Engineer: The target is the TrfB transcriptional repressor domain-containing protein from Ideonella sakaiensis: MTPEQFEALASLARLQATAESVRMVMVDGLSQVEAGERTGKSKQAVYRDVRKARQVLALARQACGLPPDSAA

The starting antibody Fv is: VH: EVQLVESGGGVVQPGRSLRLSCAASEFTFSKYDMHWVRQAPGKGLEWVALIADKANHKYYADSVKGRFTISRDNSKNTLYLQMNSLRAEDTAVYYCARNYVEEGRYSWGMDVWGQGTTVTVSS VL: EIVMTQSPAFMSATPGDKVNISCKASQDIMDEVNWYQQKPGEAAIFIIQEAKKRLPGISPRFSGSGYGTDFTLTINNIESEDAAYYFCLQAYEDILTFGGGTKVEIK

A model of the two together, with the target as the first chain:
Amino acid sequence: MTPEQFEALASLARLQATAESVRMVMVDGLSQVEAGERTGKSKQAVYRDVRKARQVLALARQACGLPPDSAA
Amino acid sequence: EVQLVESGGGVVQPGRSLRLSCAASEFTFSKYDMHWVRQAPGKGLEWVALIADKANHKYYADSVKGRFTISRDNSKNTLYLQMNSLRAEDTAVYYCARNYVEEGRYSWGMDVWGQGTTVTVSS
Amino acid sequence: EIVMTQSPAFMSATPGDKVNISCKASQDIMDEVNWYQQKPGEAAIFIIQEAKKRLPGISPRFSGSGYGTDFTLTINNIESEDAAYYFCLQAYEDILTFGGGTKVEIK
């Protein structure tokens, strides 16, 4: 996703302190293991934070009458 | 067959210390996050602690934080639990457990458990 | 720590019944609930991950549901071998907590 799209998602999901590792995965394309290593977080913590953000995205799309995930 | 064998349990007085060991075999121990779980007599399960595969992350239940230390020696395929300042409420069977690994998922979950070792804290 | 409240504490079932076990979290944990089965004198068995996903080798008679705070383990067509304690576990944080357990007996 684009940096601008991520900023909106981070606000909706209230990522705050978790935004850095989630951005590394969702915008920069890093693995969850690598994002954890760079931020001092467990791979499980990154995994949960990314899943939370993706679930918020799916709900926001549904609320707008869109498919849960973008067609790619 | 993948096995986990706990040892080091016993009967001790309150305020004393014990060190539990868990010997792992027939899997690559160094690739797995590990847990300790306990069960008081006639009671439910209580998660105690976990340690990451590289020992770079450790987490503890509030009931044991500051008293228990989880550690591992990957060269010996062994998980440890150092239990200090033991209390009567620490009386339980202690299980070591391996964290489940599945590609693309990094959830917590315990797929292989040992048979347990019994710790009794009594006056 | 997140509190997981299971109900009922005990139930009795007849072979062929459908059994529901409830687990409620003290806060929103999305779908980060695991379910375990423990037979007396044995170590627990991991049966369901992330509220709904059965582990490999687990009978399709077991299913899980829920999101947020309310979760259910369902055992369809219960058999005598299903007599056990059942525990939910929240995996939403790096500090894990079990529910108090549900004892299921088969008549």
């Amino acid at each position: 996703m684009t940096p601008e799209q991520f900023e909106a998602l981070a606000s909706l999901a209230r990522l705050q302190a978790t935004a850095e590792s989630v951005r590394m995965v969702m915008v920069d394309g890093l693995s969850q293991v690598e994002a954890g290593e760079r931020t001092g977080k467990s791979k499980q913590a990154v995994y949960r934070d990314v899943r939370k953000a993706r679930q918020v995205l799916a709900l926001a799309r549904q609320a707008c009458g869109l498919p849960p995930d973008s067609a790619a | 067959e993948v096995q986990l064998v706990e040892s080091g349990g016993g009967v001790v007085q309150p305020g004393r210390s014990l060190r539990l060991s868990c010997a792992a075999s027939e899997f690559t121990f160094s690739k797995y996050d590990m847990h300790w779980v306990r069960q008081a007599p006639g009671k439910g399960l209580e998660w105690v602690a976990l340690i990451a595969d590289k020992a770079n992350h450790k987490y503890y239940a509030d009931s044991v934080k500051g008293r228990f230390t989880i550690s591992r020696d990957n060269s010996k395929n062994t998980l440890y639990l150092q239990m200090n300042s033991l209390r009567a409420e620490d009386t339980a069977v202690y299980y070591c457990a391996r964290n489940y690994v599945e590609e693309g998922r990094y959830s917590w979950g315990m797929d292989v458990w040992g048979q347990g070792t019994t710790v009794t804290v009594s006056s | 720590e997140i509190v997981m409240t299971q109900s009922p504490a005990f139930m009795s079932a007849t072979p062929g019944d459908k059994v529901n076990i409830s687990c409620k979290a003290s806060q929103d944990i999305m779908d980060e609930v695991n379910w375990y089965q423990q037979k007396p004198g044995e170590a627990a068995i991991f049966i369901i991950q992330e509220a709904k996903k059965r582990l490999p080798g687990i009978s399709p008679r077991f299913s899980g549901s829920g999101y947020g705070t309310d979760f259910t383990l369902t055992i369809n067509n219960i058999e005598s071998e299903d007599a056990a304690y059942y525990f939910c576990l929240q995996a939403y944080e790096d500090i894990l907590t079990f529910g108090g357990g549900t004892k299921v007996e088969i008549k």

How does it sit?

Analyst: Nothing here has been made or assayed, so structures and outcomes are all predictions. Numbering runs sequentially along each chain. The heavy chain covers target Gln32, Val33, Glu37, Lys41 through Gln44, and Tyr47. The light chain meets a helical face bearing Tyr47, Arg48, Arg51, Lys52 and Gln55.

Engineer: The first trial pairs heavy-chain W108Y with light-chain Y92K. The tryptophan rests against target Gln44, and the tyrosine's backbone hydrogen-bonds to Arg48.

Analyst: The pair is predicted to strengthen binding and becomes the parent. Both contacts persist. Heavy-chain Gly104 gains a backbone hydrogen bond to target Gln32 and light-chain Glu50 settles against Tyr47, while heavy-chain Arg105 loses its hydrogen bond to Tyr47. Neither mutation can be credited alone.

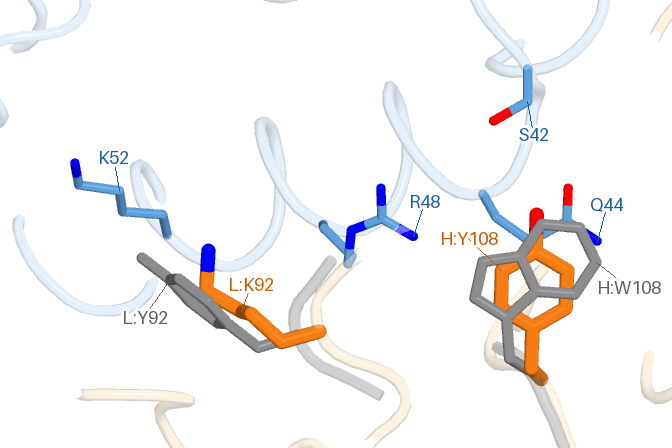
Heavy-chain W108Y and light-chain Y92K near target Ser42, Gln44, Arg48 and Lys52, with old side chains gray, new ones orange and target residues blue. Throughout, dashed lines are the polar contacts of just the one model drawn; the discussion ignores those that don't recur across predictions.

Engineer: What about light-chain I95V, in CDR-L3? The isoleucine has no steady target contact.

Analyst: It is predicted to be harmless, and the parent stays. Valine makes no steady contact either, so the lost methyl group probably matters little.

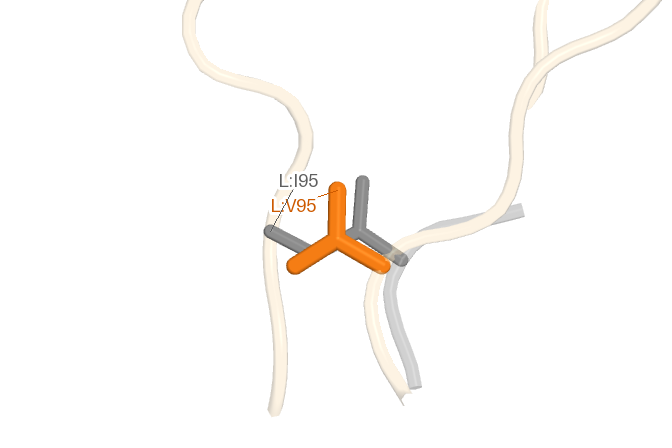
Light-chain I95V, with no target residue close enough to draw.

Engineer: Take light-chain D31S with D94N. Asp31 forms a salt bridge with target Arg51; Asp94 forms one with Arg48 and hydrogen-bonds to Ser42.

Analyst: Together they are predicted to impair binding severely, leaving no reliable placement on the target. Removing negative charge opposite these arginines is the likely cause, though the mutations' shares are unclear.

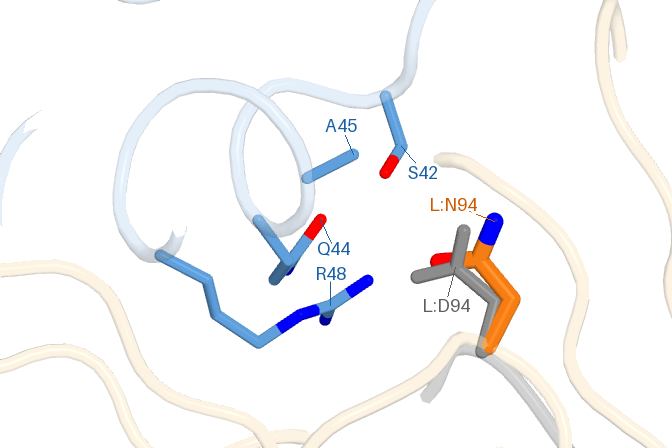
Light-chain D94N, laid onto the parent's pose, near target Ser42, Gln44, Ala45 and Arg48.

Engineer: And heavy-chain H57F? This CDR-H2 histidine lies against target loop residues Lys41 and Ser42.

Analyst: It is predicted to be tolerated, without displacing the parent. Phenylalanine keeps those contacts and reaches Gly40, suggesting that a flat ring suffices without histidine's nitrogens.

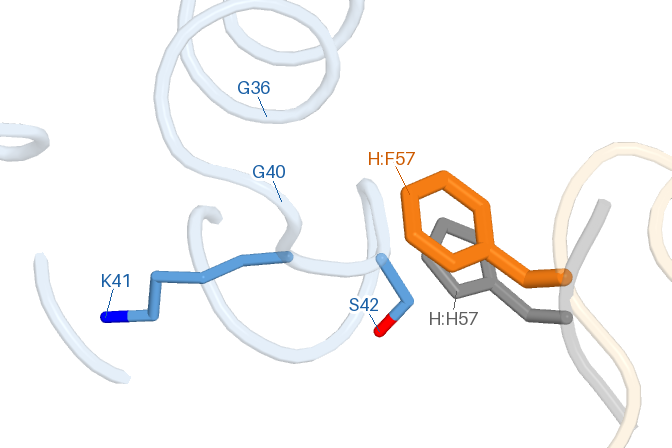
Heavy-chain H57F near target Gly36, Gly40, Lys41 and Ser42.

Engineer: Suppose that histidine changes through heavy-chain H57Y, alongside D53S. Asp53 has a salt bridge to target Lys43.

Analyst: That combination is predicted to be highly damaging. Serine only grazes Lys43, while tyrosine touches Ser42 and hydrogen-bonds to Lys43 and Gln44. Heavy-chain Gly104 also loses its bond to Gln32. Since phenylalanine fits at 57, I suspect the missing salt bridge, but tyrosine's hydroxyl could contribute.

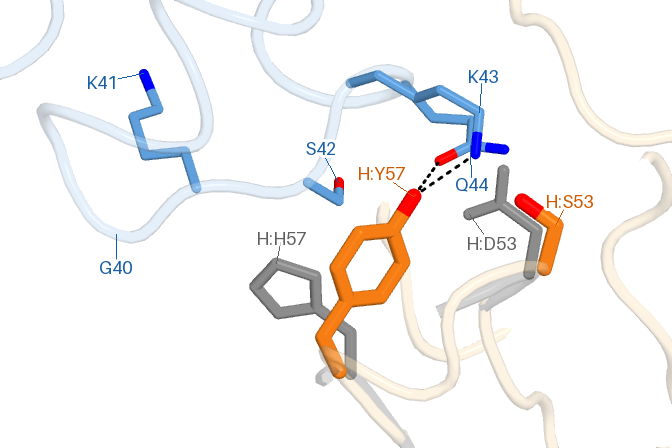
Heavy-chain H57Y and D53S near target Gly40, Lys41, Ser42, Lys43 and Gln44.

Engineer: How does heavy-chain Y106F fare? This CDR-H3 tyrosine nestles among target Gln32, Val33, Lys43, Gln44 and Tyr47.

Analyst: Predicted binding is essentially unchanged, so tyrosine stays. Phenylalanine touches the same residues, although heavy-chain Gly104's hydrogen bond disappears. The ring seems to matter more than the hydroxyl.

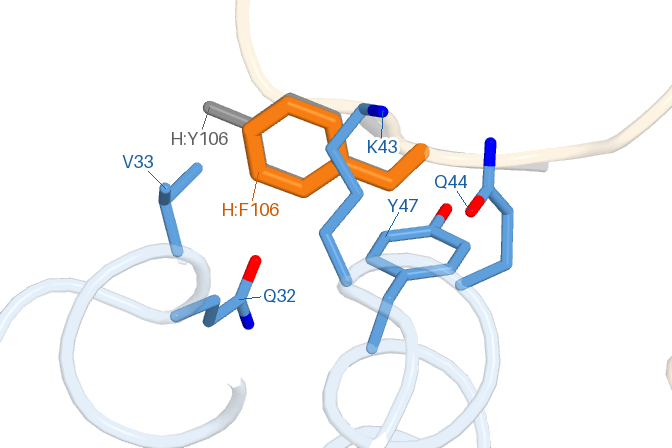
Heavy-chain Y106F among target Gln32, Val33, Lys43, Gln44 and Tyr47.

Engineer: What of heavy-chain Y108V, where the tyrosine leans on target Gln44?

Analyst: It is predicted to weaken binding. Valine still touches Gln44, but heavy-chain Gly104's bond to Gln32 goes. A small branched side chain may support the loop less well than a ring.

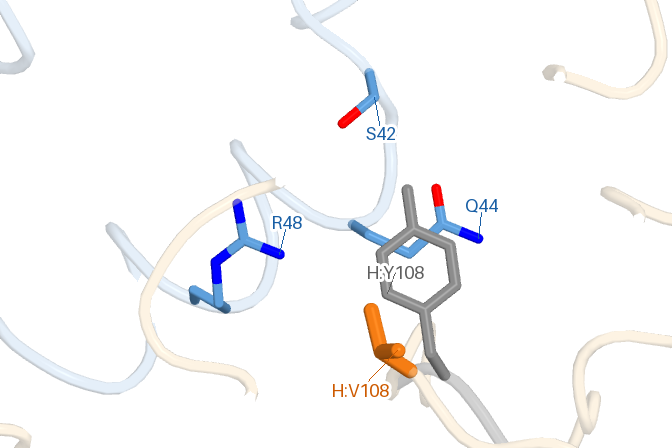
Heavy-chain Y108V near target Ser42, Gln44 and Arg48.

Engineer: Consider light-chain D94L alone, replacing the aspartate that engages target Ser42 and Arg48.

Analyst: This is predicted to diminish binding sharply, and no dependable arrangement emerges. Leucine offers neither charge nor hydrogen bonding, which probably leaves those polar target residues without a partner.

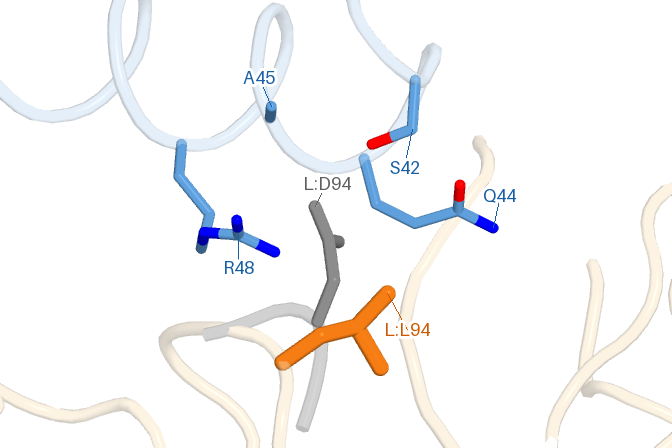
Light-chain D94L, laid onto the parent's pose, near target Ser42, Gln44, Ala45 and Arg48.

Engineer: And light-chain D94E, at the same position facing Ser42 and Arg48?

Analyst: It is predicted to be harmful, though less so than leucine. Glutamate keeps the hydrogen bond and salt bridge, but light-chain Glu32 loses contact with Arg48. The extra length may disturb the fit, so charge alone seems insufficient.

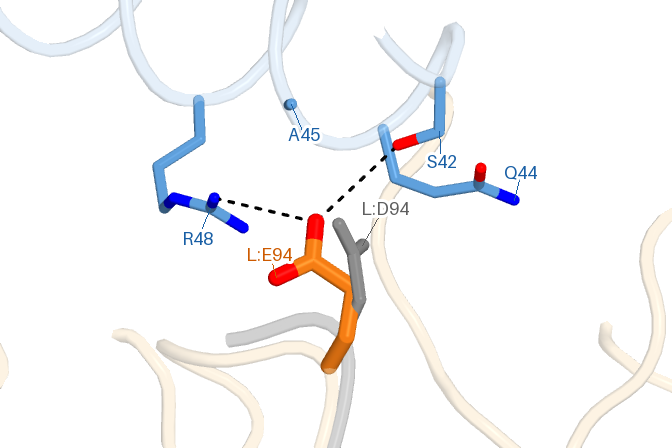
Light-chain D94E near target Ser42, Gln44, Ala45 and Arg48.

Engineer: Another trial combines heavy-chain Y106L and Y108G. Tyr106 fills the patch from target Val33 to Tyr47, and both tyrosines touch Gln44.

Analyst: The pair is predicted to weaken binding greatly, with no trustworthy model of the complex. Losing both rings plausibly strips away packing, and glycine may loosen CDR-H3, but their effects can't be separated.

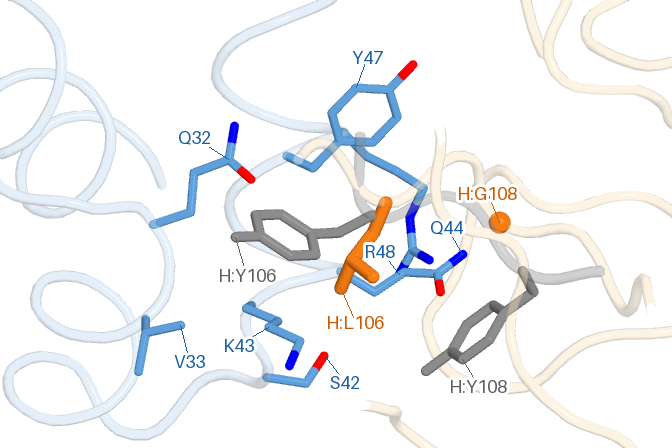
Heavy-chain Y106L and Y108G near target Gln32, Val33, Ser42, Lys43, Gln44, Tyr47 and Arg48.

Engineer: What about heavy-chain G104N? The glycine's backbone hydrogen-bonds to target Gln32.

Analyst: Asparagine is predicted to be tolerated but isn't carried forward. The bond survives, presumably because it needs no particular side chain.

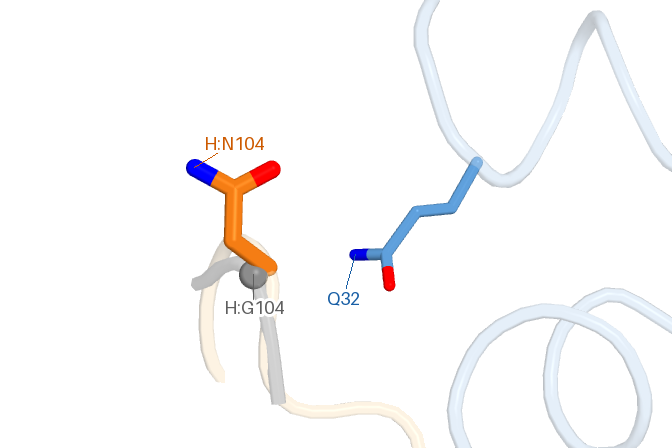
Heavy-chain G104N beside target Gln32.

Engineer: Next door is heavy-chain R105D. The arginine lies along target Tyr47.

Analyst: The charge reversal is predicted to impair binding. Aspartate merely brushes target Ser31 and Gln32. Heavy-chain Ser107 now touches Tyr47, but heavy-chain Gly104 loses its bond to Gln32 and light-chain Glu32 leaves Arg48. Arginine's long side chain probably covers the target's ring in a way aspartate cannot.

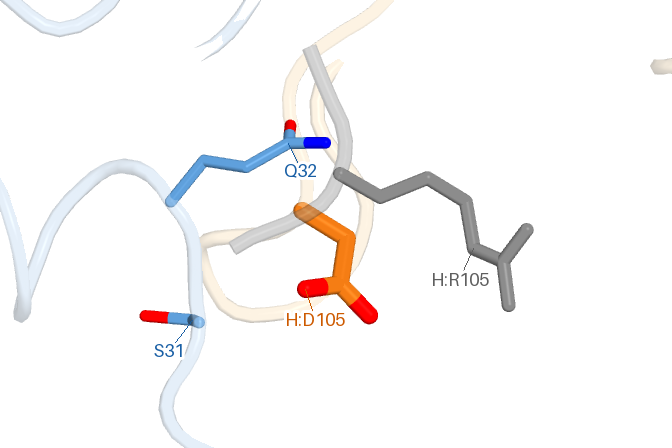
Heavy-chain R105D, with the old binder laid onto the new pose, near target Ser31 and Gln32.

Engineer: How about light-chain E32F, in CDR-L1? The glutamate touches target Arg48 and forms a salt bridge with Arg51.

Analyst: It is predicted to boost binding, and this design becomes the parent. Phenylalanine gives up the salt bridge but fits against Tyr47, Arg48 and Arg51. Light-chain Met30 adds contact with Arg51, and light-chain Tyr67 with Gln55. An aromatic face suits tyrosine and arginine neighbours, and light-chain Asp31 and Glu50 still pair with Arg51, which may make this charge dispensable.

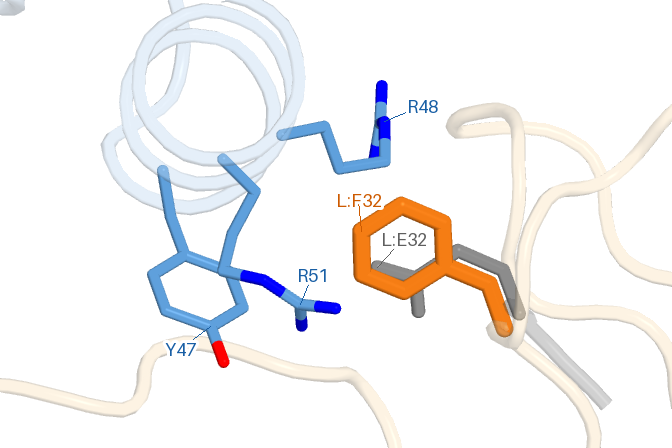
Light-chain E32F near target Tyr47, Arg48 and Arg51.

Engineer: From that parent, take light-chain E50R. This CDR-L2 glutamate touches and hydrogen-bonds to target Tyr47, and pairs with Arg51.

Analyst: Arginine is predicted to be severely damaging, and the binder's placement becomes uncertain. A positive charge facing Arg51 likely turns attraction into repulsion.

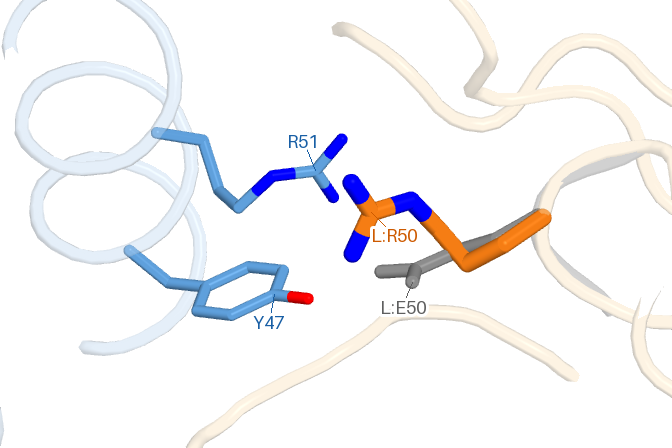
Light-chain E50R, laid onto the parent's pose, near target Tyr47 and Arg51.

Engineer: What if light-chain E50D comes with D94E? Glu50 holds target Tyr47 and Arg51, while Asp94 holds Ser42 and Arg48.

Analyst: These swaps are predicted to diminish binding. Asp50 scarcely reaches its partners, and Glu94 keeps Arg48 but loses Ser42. Length seems to matter, although D94E is unfavorable by itself on the earlier parent, so the cost of E50D is uncertain.

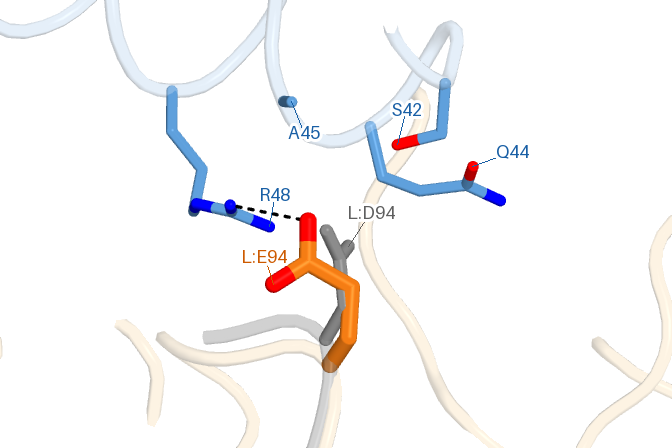
Light-chain D94E near target Ser42, Gln44, Ala45 and Arg48.

Engineer: And heavy-chain V101T? This CDR-H3 valine makes no lasting target contact.

Analyst: It is predicted to be harmless, and the parent stands. Threonine is similar in shape and also stays clear of the target, which probably explains why.

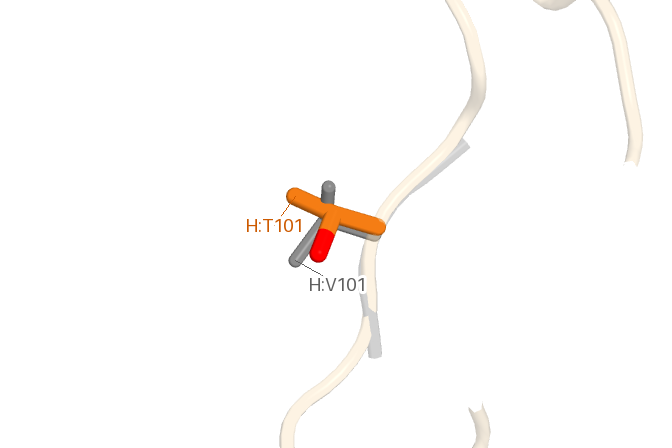
Heavy-chain V101T, with no target residue near enough to show.

Engineer: Which design comes out best overall?

Analyst: The one carrying heavy-chain W108Y and light-chain Y92K and E32F. It is predicted to bind far better than the start, with moderate confidence in the modelled interface. Its sequence is: VH: EVQLVESGGGVVQPGRSLRLSCAASEFTFSKYDMHWVRQAPGKGLEWVALIADKANHKYYADSVKGRFTISRDNSKNTLYLQMNSLRAEDTAVYYCARNYVEEGRYSYGMDVWGQGTTVTVSS VL: EIVMTQSPAFMSATPGDKVNISCKASQDIMDFVNWYQQKPGEAAIFIIQEAKKRLPGISPRFSGSGYGTDFTLTINNIESEDAAYYFCLQAKEDILTFGGGTKVEIK

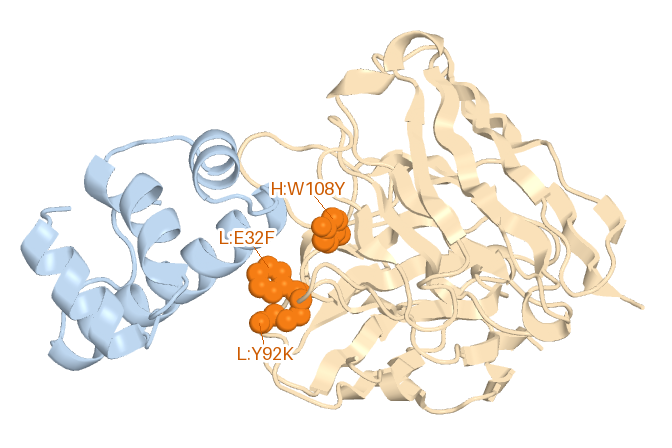
The whole final complex, with the target pale blue, the binder pale orange and side chains that differ from the start as orange spheres.

Engineer: So what does this target want from a binder?

Analyst: The predictions favor acids of the appropriate length opposite its basic residues: light-chain Asp94 at Arg48, and light-chain Glu50 at Tyr47 and Arg51. Light-chain Asp31 at Arg51 and heavy-chain Asp53 at Lys43 look worth keeping, though each changes only alongside another mutation. Heavy-chain Asp33 and Lys54 pair with Lys43 and Glu37 but are never varied.

They also favor aromatic packing: light-chain Phe32 against Tyr47 and the arginines, tyrosine or phenylalanine at heavy-chain 106, and a ring at heavy-chain 108 over Gln44. Heavy-chain Arg105 suits Tyr47, while heavy-chain 57, 101 and 104 and light-chain 95 accept modest changes.

They argue against neutralizing or lengthening light-chain Asp94, putting a positive charge at light-chain 50 or aspartate at heavy-chain 105, and replacing the contacting CDR-H3 rings with smaller side chains.